# Side-chain replacements in a minibinder against a short-chain dehydrogenase

Our target is a short-chain dehydrogenase from Photobacterium damselae.

Target sequence: MKLWRIPVLLIALLGTNLSVMAKDNHPIMYKGVYTVGFEVNAFTPCNDTKDYWLYSENDALADIDANLLDQIANGKGDEPYLSVYLEFDGVNEGKSDGDGFDGEYDGVINASKVRLSSKVIPNNCKIHSH

Starting minibinder: SEEEMKEEIEELIEEIEEKIEEVKELVKKIDKFRPIIEHLVEKQEELLEKAKKEPDLKLAIKALKQMLHKLEKFLGVIYILLQ

Every structure and outcome here comes from a computational prediction, and none from a measurement.

## F33L

We begin with F33L, in a binder loop, and the predicted effect is strongly negative. The original phenylalanine rests against the target's F38, I72, D78, E79 and P80. With leucine, the binder cannot be placed with confidence, so we have no new contacts to compare. Perhaps this patch needs a broad, flat ring. The starting design remains the current lead.

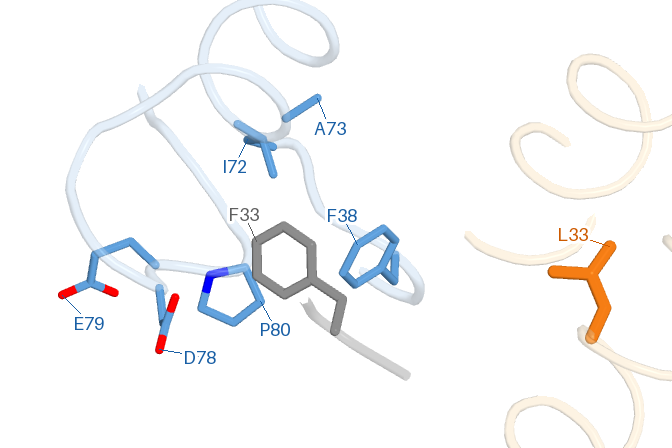
F33L laid onto the earlier design's pose, with the old side chain gray, the new one orange, and target residues including F38, I72 and P80 blue. Here and below, any dashes link polar atoms that lie close in one sampled model; only those that persist from model to model count as bonds in the text.

## K73F

K73F, in the binder's third helix, is predicted to bind better. Lysine hydrogen-bonds to target N41 and the backbone of G37 and V40, and touches L69. Phenylalanine gives up those bonds to lie against target V36, G37, F38, L69 and I72, a largely nonpolar surface that plausibly suits a ring.

The pose also shifts. Binder K70 takes over the bonds to the G37 and V40 backbone, while binder K32 loses its bond to target I72. This design becomes the current lead.

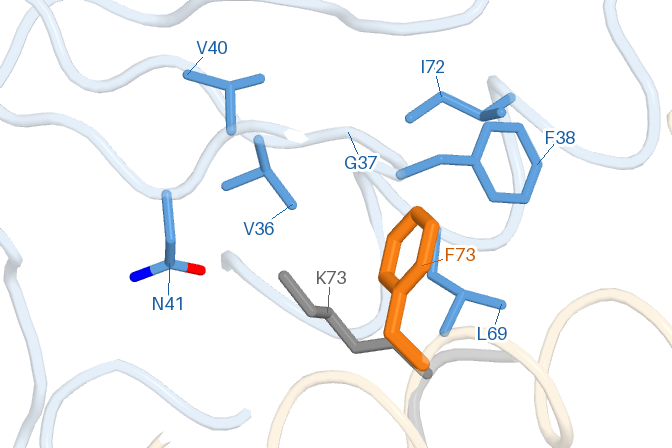
K73F among target residues V36, G37, F38, V40, N41, L69 and I72.

## A63W

On the same helix, A63W leaves the prediction about where it was. Alanine has no consistent contact, whereas tryptophan reaches target G98, D99 and G100. Two glycines and an aspartate may offer too little nonpolar surface to reward a big ring. We keep alanine.

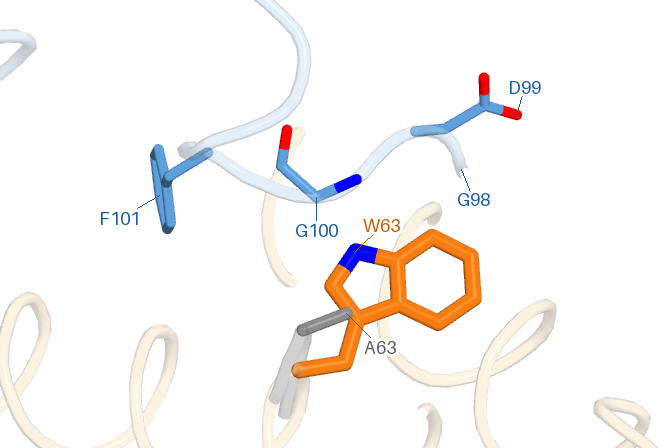
A63W beside target residues G98, D99, G100 and F101.

## H69Q

H69Q, also in the third helix, comes out level with the current lead. Histidine hydrogen-bonds to target N41. Glutamine preserves that bond and adds one to target W53, but binder K32 loses its bond to the target's G77 backbone. The changes may cancel, and histidine stays.

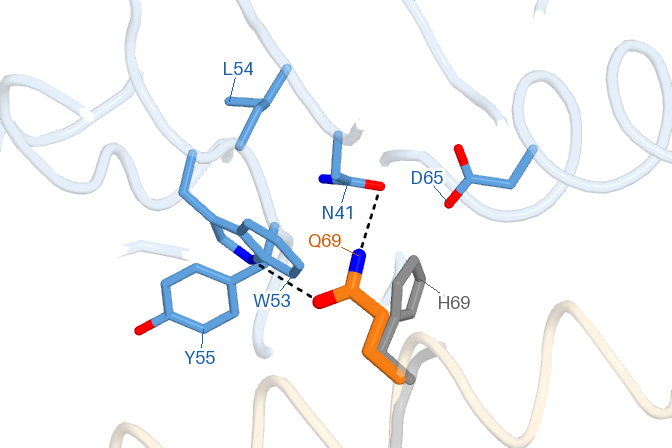
H69Q with target residues including N41 and W53.

## F73W

Back at binder position 73, F73W has an essentially neutral predicted effect. Tryptophan still touches target V36, F38 and L69, and trades G37 and I72 for D65 and L82. The site seems to accept a larger aromatic group without rewarding it, so the current lead keeps phenylalanine.

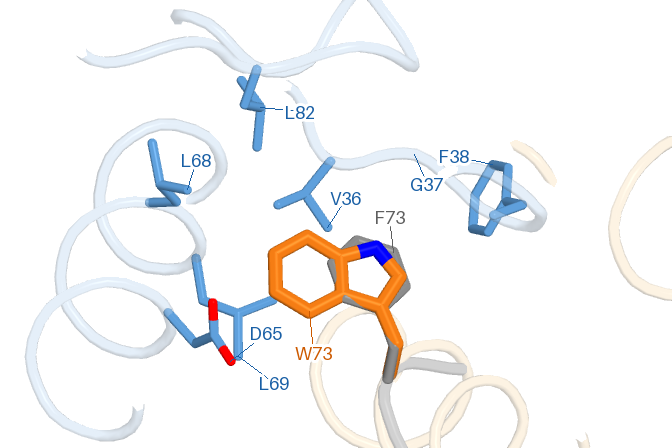
F73W with target residues including V36, F38, D65, L69 and L82.

## F73Q

F73Q is predicted to destabilize the complex. Of the target residues that the ring covers, glutamine reaches only L69, and binder K70 also loses contact with target W53. A flexible, polar amide is probably a poor cover for this nonpolar patch. We stay with phenylalanine.

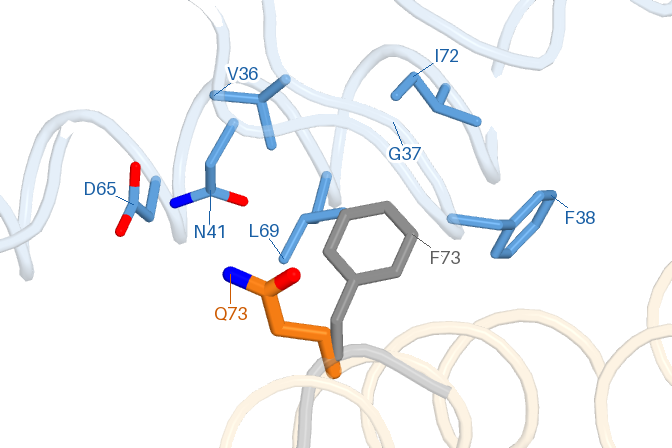
F73Q with target residues including V36, G37, F38, L69 and I72.

## Q44V

Now to the binder's second helix, where Q44V comes out ahead in the prediction. Glutamine has no lasting target contact, while valine meets F101 in a target loop. Neighboring binder K43 also settles against F101, and binder K62 forms a salt bridge with target E93, although binder E54 comes near the like-charged target D99.

The likely benefit is a compact hydrophobic partner for the F101 ring. Q44V joins K73F in the current lead.

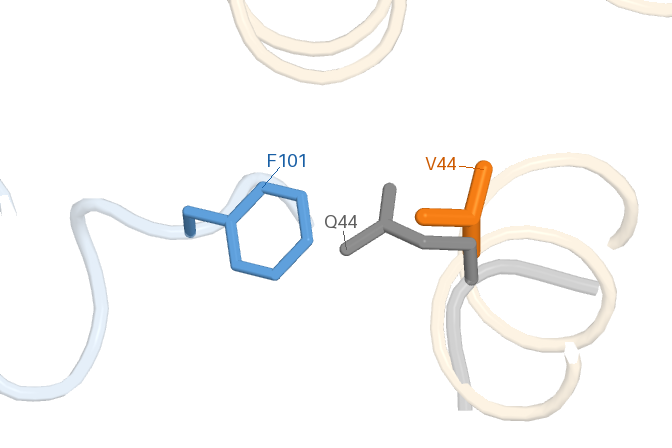
Q44V next to target residue F101.

## F33M

With F33M in its loop, the design is predicted to bind worse. Methionine retains the contacts with target F38, I72 and D78 but loses E79, and binder K43 comes away from target F101. Taken with the leucine result, this suggests that hydrophobicity alone is insufficient here and that shape matters. Phenylalanine stays.

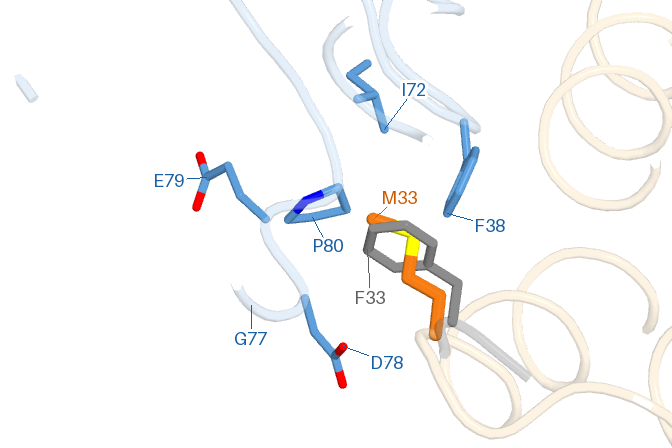
F33M with target residues including F38, I72, D78 and E79.

## F74A

F74A, in the third helix, is predicted to stabilize the complex greatly. Both phenylalanine and alanine touch target F38, so the difference in contacts lies elsewhere. Binder I36 now reaches target P80, and binder H39 and the backbone of L40 both hydrogen-bond to target E39.

One reading is that the bulky ring crowds target F38, and that removing it lets the second helix seat more closely. We carry F74A forward with K73F and Q44V.

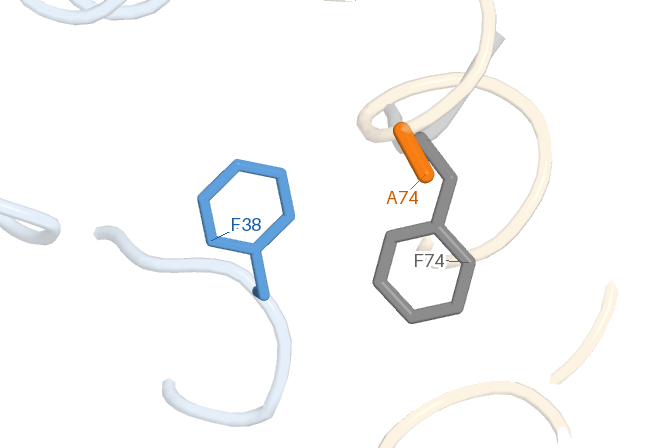
F74A next to target residue F38.

## F73K

F73K restores the starting lysine, and the design comes out behind in the prediction. Lysine touches only target L69 and does not recover its original hydrogen bonds. Binder A74 also loses contact with target F38. As with glutamine, the lost aromatic packing probably explains the cost, and the current lead is unchanged.

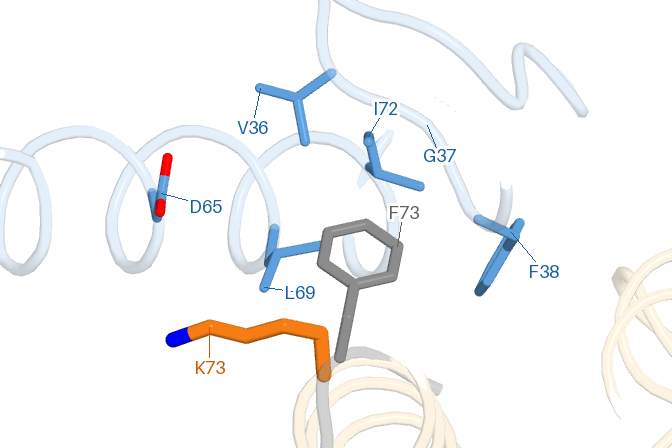
F73K with target residues including V36, G37, F38, L69 and I72.

## Q66K

For Q66K, in the third helix, the predicted effect is negative. In the current lead, glutamine hydrogen-bonds to the backbone of target F101 and D102 and to the D102 side chain. Lysine keeps the packing against target W53 and D102, but exchanges those bonds for a salt bridge to D102.

An amide can both donate and accept hydrogen bonds, which may suit this loop better than a charge does. We keep glutamine.

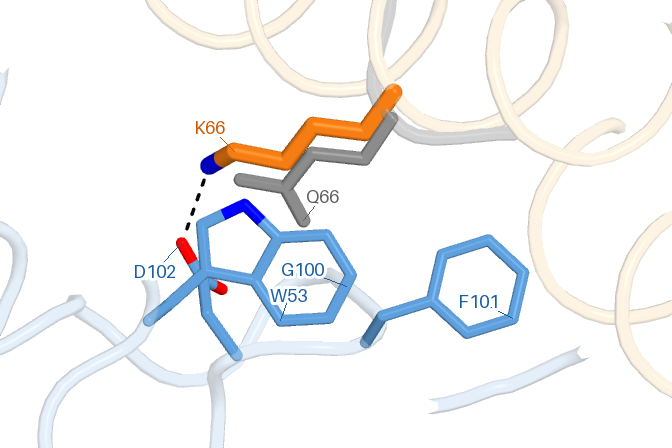
Q66K among target residues W53, G100, F101 and D102.

## I36Y

I36Y, in the second helix, is predicted to bind about as well as the current lead. Tyrosine lies against target F38 and P80, just as isoleucine does. Its ring and hydroxyl find no further partner, and the replacement is not carried forward.

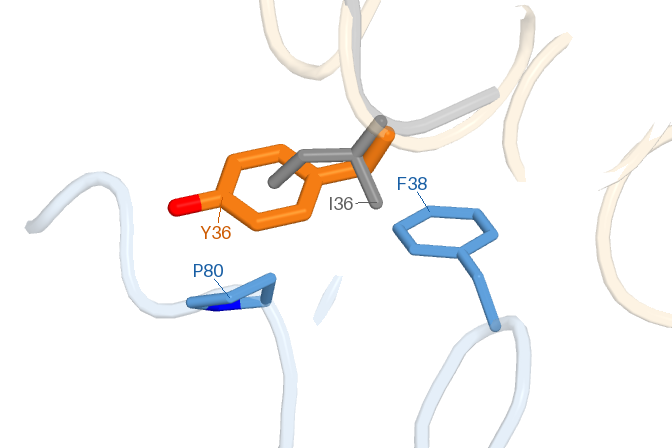
I36Y beside target residues F38 and P80.

## L59K

In the third helix, L59K makes little predicted difference. Leucine rests on target D97 and G98, and lysine replaces that packing with a salt bridge to D97. The two interactions may be of similar worth, since water competes for charged groups. Leucine remains.

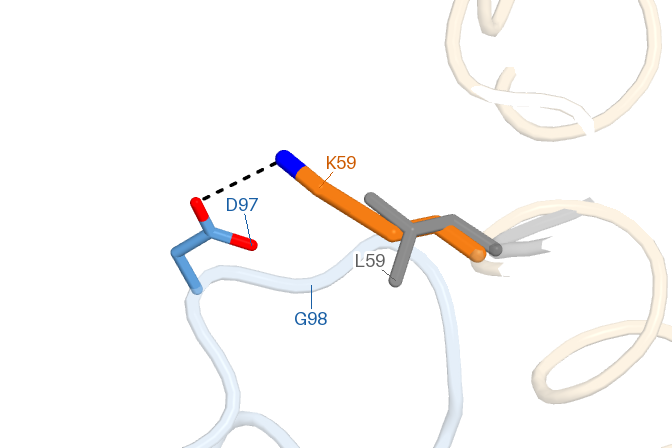
L59K beside target residues D97 and G98.

## F33W

Returning to the binder loop, F33W roughly ties with the current lead in the prediction. Tryptophan covers the same target residues as phenylalanine, namely F38, I72, D78, E79 and P80, and adds a hydrogen bond to the I72 backbone. Set beside leucine and methionine, this supports a preference for an aromatic ring. With no clear gain, we retain phenylalanine.

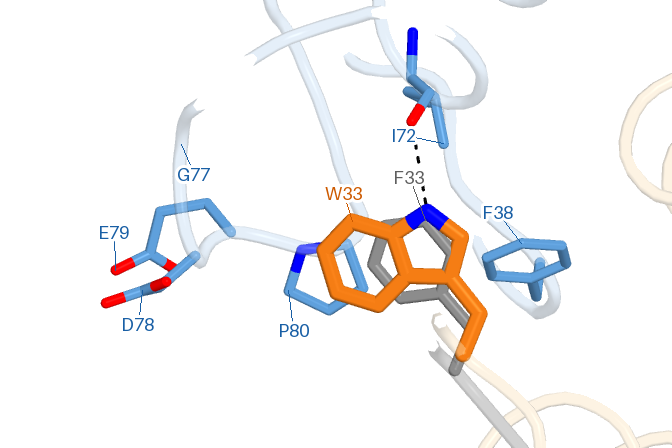
F33W with target residues including F38, I72, D78, E79 and P80.

## I36P

The predicted effect of I36P is about neutral. Proline keeps isoleucine's contacts with target F38 and P80. It often disrupts helices, but this position lies near the start of the binder's second helix, where it may be easier to accommodate. Isoleucine stays.

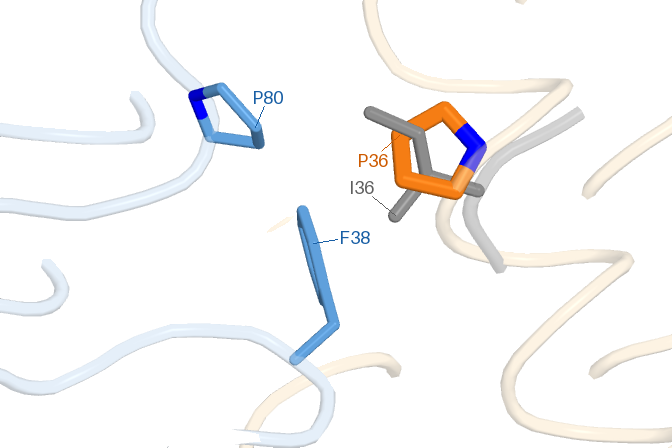
I36P beside target residues F38 and P80.

## L47M

Further along that helix, L47M leaves the predicted stability much the same. Leucine touches target F101, and methionine reaches G100 as well. Meanwhile binder L40 loses its contact with F101 and its backbone bond to target E39, possibly offsetting the extra reach. We keep leucine.

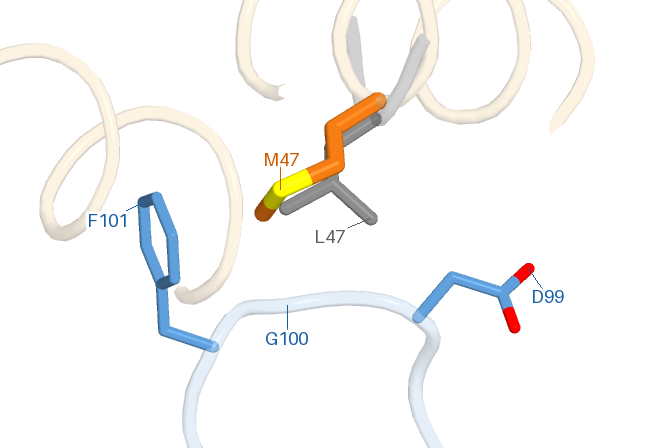
L47M with target residues D99, G100 and F101.

## Q44V/K73F/F74A

The best design overall carries Q44V/K73F/F74A. It is predicted to bind far better than the starting design, and its interface is modelled with confidence.

Final sequence: SEEEMKEEIEELIEEIEEKIEEVKELVKKIDKFRPIIEHLVEKVEELLEKAKKEPDLKLAIKALKQMLHKLEFALGVIYILLQ

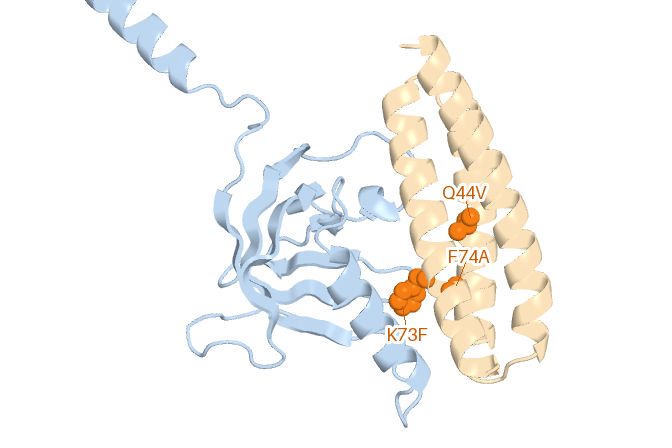
The whole final complex, with the target pale blue, the binder pale orange and the Q44V/K73F/F74A side chains as orange spheres.

So what does this target want from a binder? The predictions favor nonpolar packing around target F38, with aromatic rings at binder positions 33 and 73, where phenylalanine and tryptophan fare about equally. At binder position 74 they strongly favor a small alanine over phenylalanine.

Around target F101, they favor hydrophobic valine over glutamine at binder position 44, and a glutamine at 66 that can hydrogen-bond to the target loop. Binder K32 and K70 also bond to the target backbone, though no replacement tests their importance. Binder positions 36, 47, 59, 63 and 69 tolerate the replacements tried, without clear gain.

The predictions argue against leucine or methionine at binder position 33, glutamine or lysine at 73, a bulky ring at 74, and trading the hydrogen bonds at 66 for a lysine salt bridge.